# Mutating a nanobody against a DUF2513 protein

The target, a DUF2513 domain-containing protein from Negativicutes (possibly a single domain of it): MKLDYDLIRDLLIKTEEMTDGVSGYVFNNYCLSFKDVERIKLRYHLKYLYNIGFIESLSKCNSTNIERLVIIDITPAGREYLDNIRNISVWNKTKSIIYKFGSPVTVSMVSNIAASLVKHSLGLG

The starting nanobody (VHH): QVQLQESGGGLVQAGGSLRLSCAASGNTRSINAMGWYRQAPGKEREFVAAIGRSGRAAYADSVKGRFTISRDNAKNTVYLQMNSLKPEDTAVYYCASGWLDYWGQGTQVTVSS

Computed backbone of the complex, before any changes:
Amino acid sequence: MKLDYDLIRDLLIKTEEMTDGVSGYVFNNYCLSFKDVERIKLRYHLKYLYNIGFIESLSKCNSTNIERLVIIDITPAGREYLDNIRNISVWNKTKSIIYKFGSPVTVSMVSNIAASLVKHSLGLG
Amino acid sequence: QVQLQESGGGLVQAGGSLRLSCAASGNTRSINAMGWYRQAPGKEREFVAAIGRSGRAAYADSVKGRFTISRDNAKNTVYLQMNSLKPEDTAVYYCASGWLDYWGQGTQVTVSS
């Protein structure tokens, strides 16, 4: 499944909002929803975030379904990525650059483009 | 390539306490969260508690305030302190890690009235 970098950003923001405190979050009744995002696509992207170390998570998953997702927190690596792409103007410019590039990009390339735009905006260039 | 080994199960009277342990071995660098699930006869396996490397924990509503999960990252071991036990806590308790990649064999907890 092709990575949806908008969904990745939205999931990280949601994770930060939901886990702000001393305890993690238990998603009951498949309540994690991003409008019309299909469950299989959502599961794929959550598993991806787990695999690349952006979230701490434990899930019951004996099938294609995520029945009880437990998200403990966003990781330091996930937070660093989110901080680079958090600002909507930076994010929209980052997407525009990626779109004009016309080839698949990695999470690392997305992060580097966004960080360069933030650095330029701060006059550090 | 992670093995999980539970211990600490047994028989206890209602109101009593037990402490479960789960030791992880093998390629433990791939583990970020560990936790406990339980399964009573004739019921589906259900989430109990989970803890991340950060020490931050999550609990099922049915055990909040009674159960405490903790973690020793140096020993790759998680603990479940179960206080104020009730007959409905009777189940096989399974240690789990990752996204269903690794499970222990289970340890029986029986709470008598």

The site on the target includes a helical face bearing Leu46, Lys47 and Tyr50, a stretch of strand and loop from Ile55 to Cys61, strand residues Ile72 and Asp73, and the loop around Gly24. Numbering is sequential along each chain and follows no antibody scheme. Mutations are always in the binder. Every structure and binding effect here is computed rather than measured.

## The binding loops along the target's Tyr50 to Lys60

Step 1. Binder Asn32 rests against target Tyr50 and Glu56 and hydrogen-bonds to the backbone of Ile55 and Ser57. Would N32F strengthen the binder's grip?

Result: No, the predicted grip weakens. The variant cannot be placed reliably, so the loss of the amide's hydrogen bonds is only a possible cause.

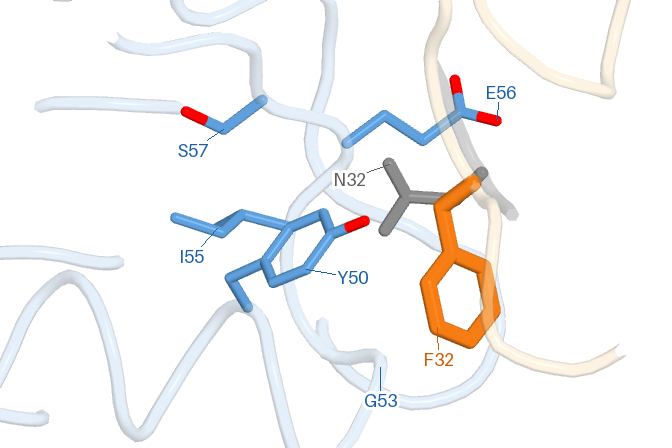
N32F, with the old side chain gray, the new one orange, and target residues including Tyr50, Ile55 and Ser57 blue. Each close-up shows one of several predicted models, with close polar atoms joined by dashes; the description keeps to bonds found in a majority of the models.

Step 2. Binder Ala33 touches target Ser57, Gly52 grazes target Glu56 and Ile72, and Trp99 lies against the target's helical face, Ser57 and Ser59. Does the A33P, G52A, W99L variant bind less or more avidly than the running best?

Result: Far less avidly, by prediction. No dependable complex emerges, and the blame cannot be divided among the mutations.

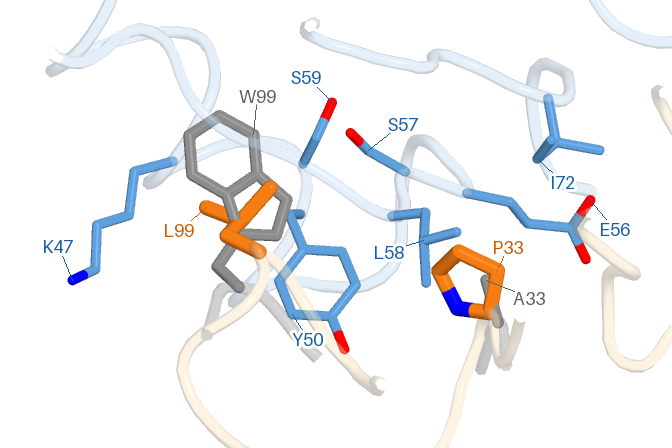
W99L and A33P near target Lys47, Tyr50 and Ser57.

Step 3. Binder Leu100, in CDR3, leans on target Ser59 and Lys60. How does L100D look for binding?

Result: Promising: predicted binding improves, and L100D joins the running best. The backbones of binder Asp100 and Tyr102 hydrogen-bond to target Lys60, and binder Trp103 settles against it. Binder Gly98 also pairs backbones with target Ser59. A carboxylate probably suits the lysine's positive surroundings better than leucine does, although no salt bridge appears.

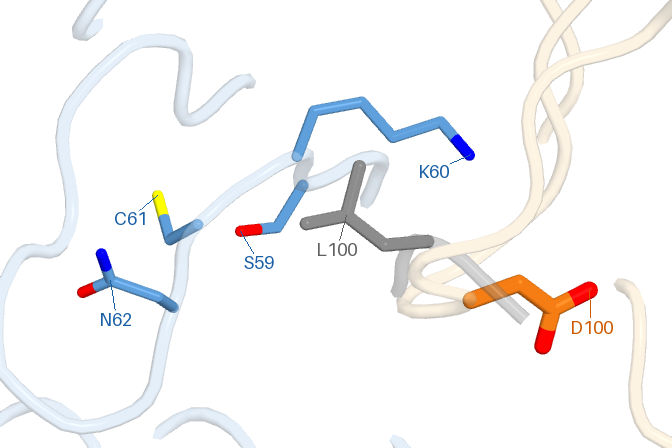
L100D near target Ser59, Lys60 and Cys61.

## Around the target's Glu56 and helical face

Step 4. Binder Gly52, in CDR2, only brushes target Glu56 and Ile72. Would G52M tighten the grip?

Result: No, the modelled grip weakens. Methionine meets those residues more fully, but binder Asn32 loses target Ile55 and Glu56, and binder Ala33 loses target Ser57. The added bulk seems to push CDR1 away.

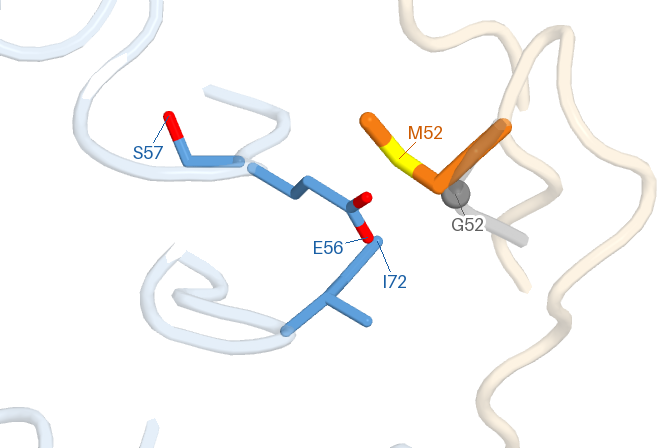
G52M beside target Glu56, Ser57 and Ile72.

Step 5. Binder Ala33, in CDR1, sits against target Ser57. Does the A33D variant bind less or more avidly?

Result: About equally avidly, as computed. Asp33 hydrogen-bonds to the backbone of target Ser57 and touches Ile72, but brings its charge close to the negative Glu56. Binder Asn32 also loses contacts, so gains and costs may cancel. Ala33 stays.

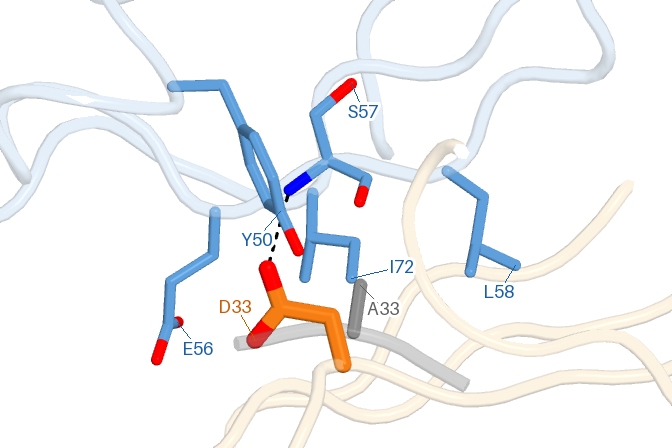
A33D beside target Glu56, Ser57 and Ile72.

Step 6. Binder Trp99, in CDR3, spreads across target Arg43, Leu46, Lys47, Tyr50, Ser59 and Leu69 and hydrogen-bonds to Ser57. How does W99N look for binding?

Result: Poor; predicted binding deteriorates. Asparagine hydrogen-bonds to target Ser57 and the Ser59 backbone, but no longer reaches Arg43, Leu46, Lys47 or Leu69. Polar bonds apparently cannot replace the ring's broad packing.

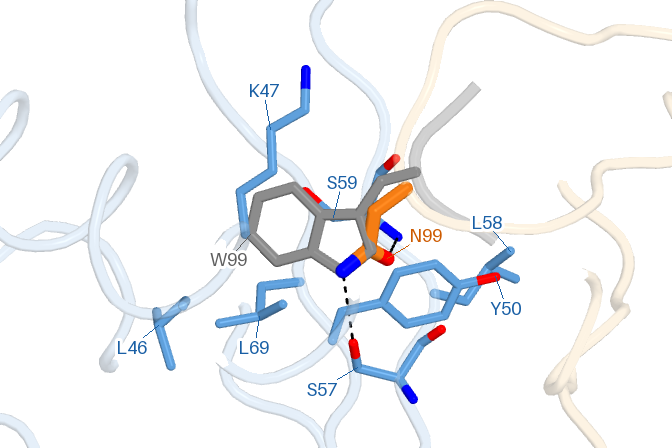
W99N among target Leu46, Tyr50, Ser57 and Ser59.

Step 7. With Asp100 now in the binder, its Asn32 still touches target Tyr50 and Glu56 and bonds to the Ile55 and Ser57 backbone. Would N32F strengthen the grip in this setting?

Result: No, predicted binding stays roughly where it was, and Asn32 remains. Phenylalanine lies against target Tyr50, Gly53 and Glu56, and its backbone bonds to Tyr50, perhaps offsetting the lost amide bonds. The contrast with step 1 suggests that the rest of the binder matters.

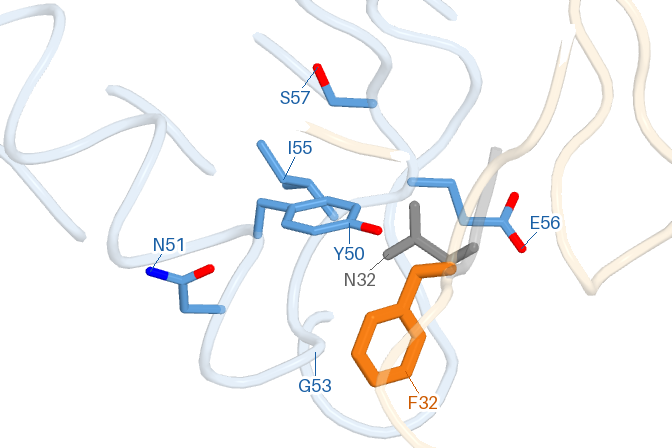
N32F beside target Tyr50, Gly53 and Glu56.

Step 8. Binder Trp99 covers the target's helical face and bonds to target Ser57. Does the W99L variant bind less or more avidly than the running best?

Result: Less avidly, in the prediction. Leucine still reaches target Leu46 and Tyr50, but gives up Arg43, Lys47, Leu69 and the Ser57 hydrogen bond. Binder Asp100 also loses its bond to target Lys60. Hydrophobicity alone seems insufficient here.

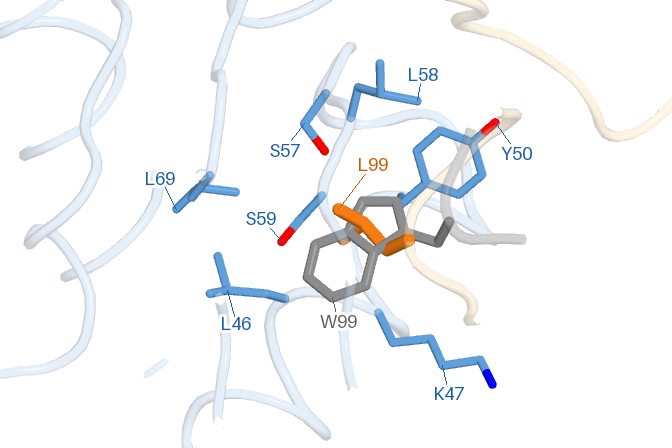
W99L among target Leu46, Lys47 and Tyr50.

Step 9. Binder Arg56, in CDR2, touches target Gly21 and Ile72 and forms a salt bridge with Asp73. The backbones of binder Gly98 and Tyr102 bond to target Ser59 and Lys60, respectively. How do R56L, G98L and Y102F look together?

Result: Very poor; computed binding deteriorates sharply, and the binder's position becomes uncertain. Removing the salt bridge or crowding CDR3 could contribute, but neither is tested alone.

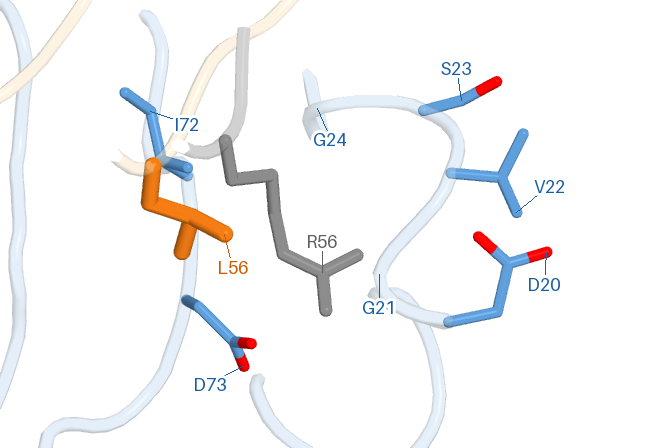
R56L near target Gly21, Ile72 and Asp73.

Step 10. Binder Asn32, Ala33 and Trp99 all meet target Ser57, with Asn32 and Trp99 also touching target Tyr50. Would N32A, A33H and W99I strengthen the grip?

Result: No, the predicted grip is much weaker. Removing the amide and the ring together is plausibly costly, but there is no trustworthy structure to check.

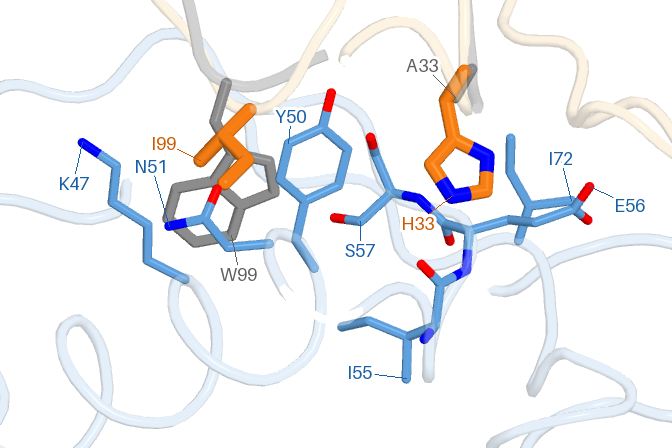
W99I and A33H, laid onto the earlier design's pose, near target Lys47, Tyr50 and Ser57.

Step 11. Binder Ser30, in CDR1, hydrogen-bonds through its backbone to target Tyr50. Does the S30N variant bind less or more avidly?

Result: About equally avidly, as modelled, so Ser30 stays. Asparagine keeps the bond, presumably because the side chain plays no part in it.

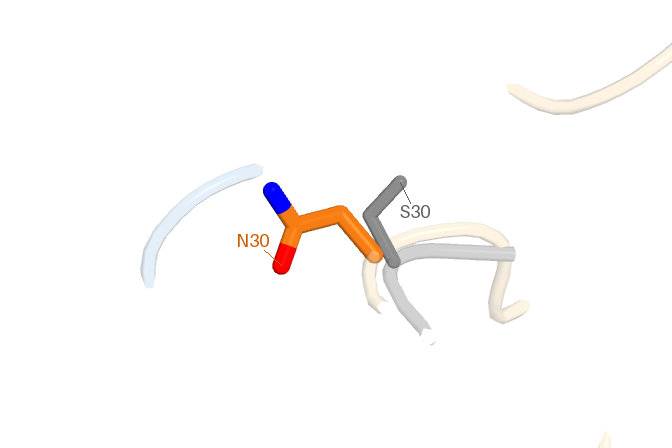
S30N, with no target residue close enough to draw.

Step 12. Binder Trp99 reaches from target Leu46 and Tyr50 to Ser57 and Leu69. How does W99G look for binding?

Result: Poor; predicted binding declines. Glycine hardly meets the target, and the backbone pairings of binder Ala57 with target Gly24 and binder Gly98 with target Ser59 disappear. New bonds from binder Asn32 and Gly98 to target Tyr50 apparently cannot make up for these losses.

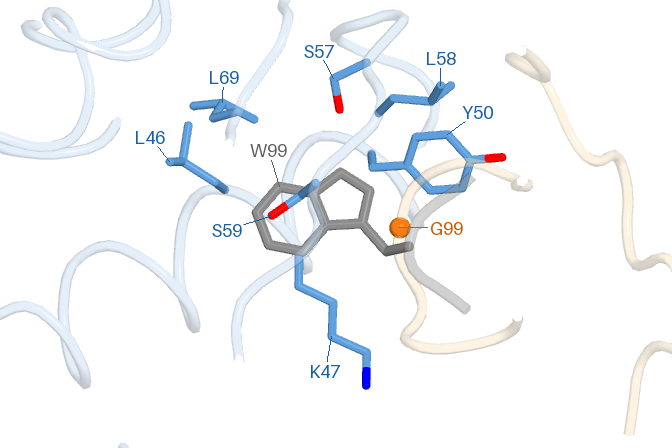
W99G among target Leu46, Tyr50 and Leu69.

## CDR2 facing the target's Glu56 and Ile72

Step 13. The backbone of binder Arg53 hydrogen-bonds to target Glu56. Would R53K strengthen the grip?

Result: No, computed binding stays about level, and Arg53 remains. Lysine preserves the backbone bond and the positive charge, which likely explains the tie.

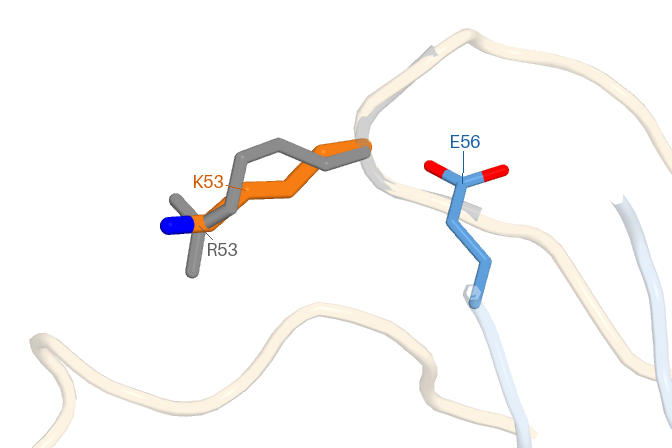
R53K beside target Glu56.

Step 14. Binder Gly52 lies just within reach of target Glu56 and Ile72. Does the G52Y variant bind less or more avidly than the running best?

Result: Far less avidly, by prediction. No convincing arrangement emerges, probably because the ring has no room between CDR2 and the target.

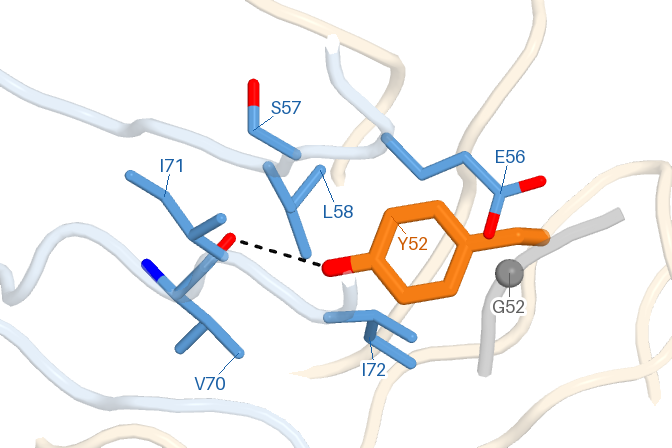
G52Y near target Glu56, Leu58 and Ile72.

Step 15. Glutamine offers a flexible, polar side chain where binder Gly52 skims target Glu56 and Ile72. How does G52Q look?

Result: Very poor; predicted binding falls steeply, again without a reliable complex. Nonpolar, aromatic and polar replacements all lose, which points to size as the likely problem.

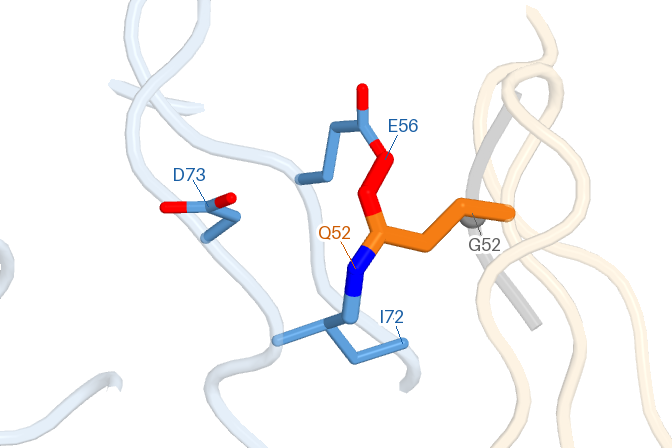
G52Q near target Glu56, Ile72 and Asp73.

## The binding loops around the target's Tyr50 and Leu58

Step 16. Binder Asn32 bonds to the backbone of target Ile55 and Ser57, binder Ser97 grazes target Leu58, and binder Trp99 covers the helical face. Would N32L, S97A and W99F strengthen the grip?

Result: Yes, predicted binding strengthens greatly, and all three join the running best. Leu32 rests on target Tyr50, Gly53 and Glu56, its backbone bonding to Tyr50. Ala97 still only grazes target Leu58. Phe99 retains target Leu46, Lys47 and Tyr50, adds Cys61 and Ile66, and bonds through its backbone to Lys47.

In the binder's framework, Tyr37 now bonds to the backbone of target Leu58, and Arg45 meets target Lys60. Binder Asp100 pairs backbones with target Ser59, while it and binder Tyr102 lose their bonds to target Lys60. The whole interface may seat better, but no single mutation can take the credit.

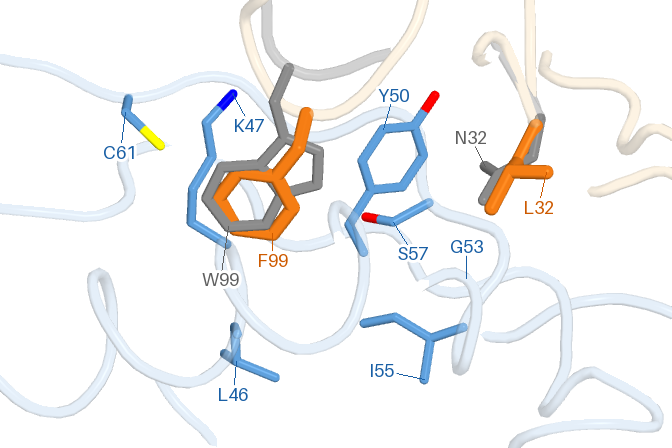
W99F and N32L among target Leu46, Lys47, Tyr50 and Gly53.

Step 17. Binder Gly52 brushes target Glu56 and Ile72, and binder Gly98 skims target Tyr50 and Ser57 to Ser59. Binder Asp100 bonds to target Ser59 and touches Lys60 and Cys61. Does the G52R, G98S, D100R variant bind less or more avidly?

Result: Far less avidly, as computed, with no dependable placement. Bulk at binder position 52 and positive charge beside target Lys60 are plausible causes that this step cannot separate.

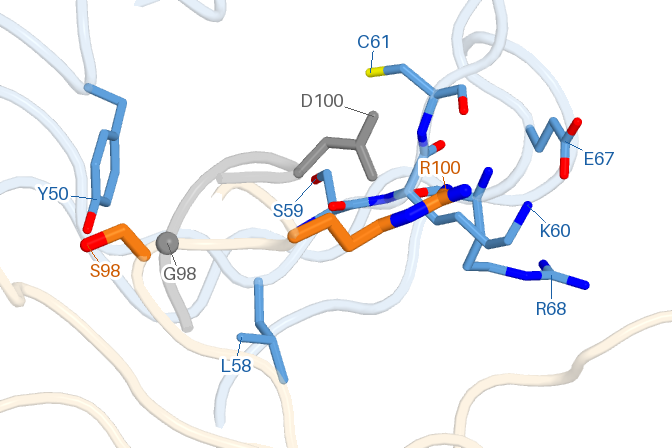
D100R and G98S, laid onto the earlier design's pose, near target Ser59, Lys60 and Cys61.

Step 18. Binder Leu32 lies against target Tyr50, Gly53 and Glu56. Binder Gly52 grazes target Glu56 and Ile72, and binder Tyr59 has no consistent partner. How do L32M, G52L and Y59M look?

Result: Very poor; modelled binding deteriorates sharply. Leu52 presses on target Glu56, Ile71 and Asp73, Met32 makes only faint contact, and Met59 remains unengaged. The binder shifts, and its Tyr37 and Arg45 lose contacts. Crowding at position 52 would fit earlier steps, though it is not isolated here.

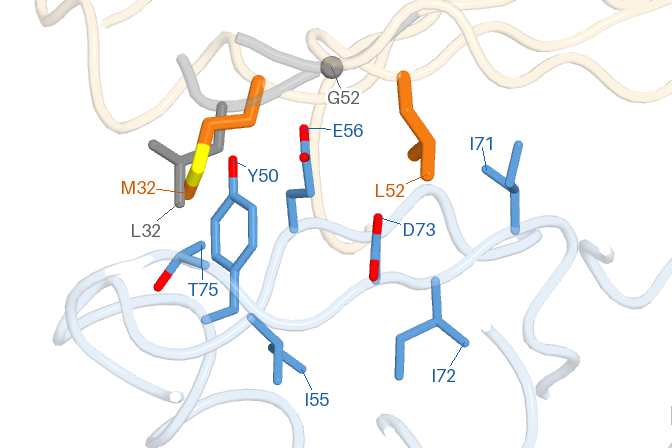
L32M and G52L near target Tyr50, Glu56, Ile71 and Asp73.

Step 19. Binder Leu32 touches target Tyr50, Gly53 and Glu56. Would L32V strengthen the grip?

Result: No, the predicted grip weakens greatly. Valine keeps target Tyr50 and Glu56 but misses Gly53. Binder Tyr37 loses its bond to target Leu58, binder Ala96 leaves that residue, and binder Arg45 leaves target Lys60, although binder Ala33 and Phe99 gain contacts. The shorter, beta-branched side chain may change how the whole binder sits.

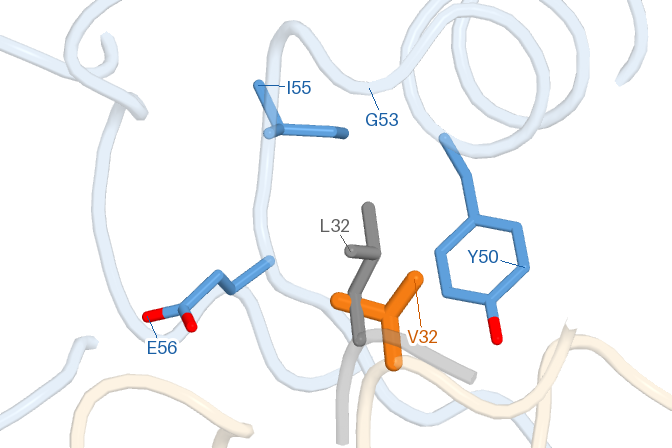
L32V beside target Tyr50, Gly53 and Glu56.

## The whole interface

The best design overall carries N32L, S97A, W99F and L100D. It is predicted to bind far better than the start, with a confidently modelled interface.

Its sequence: QVQLQESGGGLVQAGGSLRLSCAASGNTRSILAMGWYRQAPGKEREFVAAIGRSGRAAYADSVKGRFTISRDNAKNTVYLQMNSLKPEDTAVYYCAAGFDDYWGQGTQVTVSS

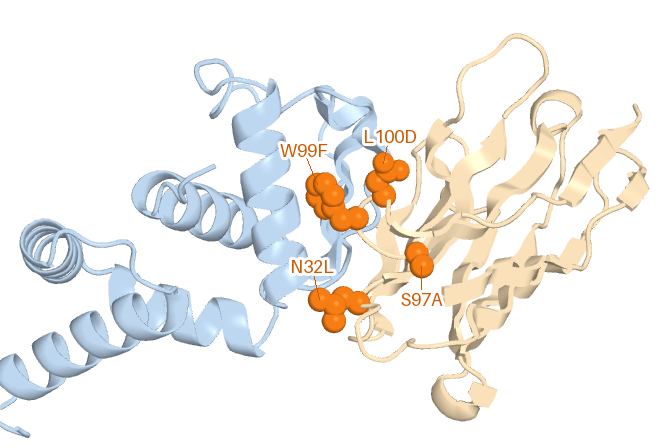
The final complex, with the target pale blue, the binder pale orange and the side chains that differ from the start as orange spheres.

The predictions favor an aromatic ring at binder position 99 against target Leu46, Lys47 and Tyr50, and aspartate at binder position 100 beside target Lys60. Alongside binder Ala97 and Phe99, position 32 strongly favors leucine over valine against target Tyr50 and Gly53. Position 52 does best as glycine, probably letting CDR2 lie close to target Glu56.

The best design also keeps the salt bridge from binder Arg56 to target Asp73 and framework contacts with target Leu58 and Lys60, though these are not tested individually. Binder positions 30 and 53 bond through their backbones and tolerate conservative swaps. The predictions advise against bulk at 52, small or aliphatic residues at 99, and shortening the leucine at 32 to valine.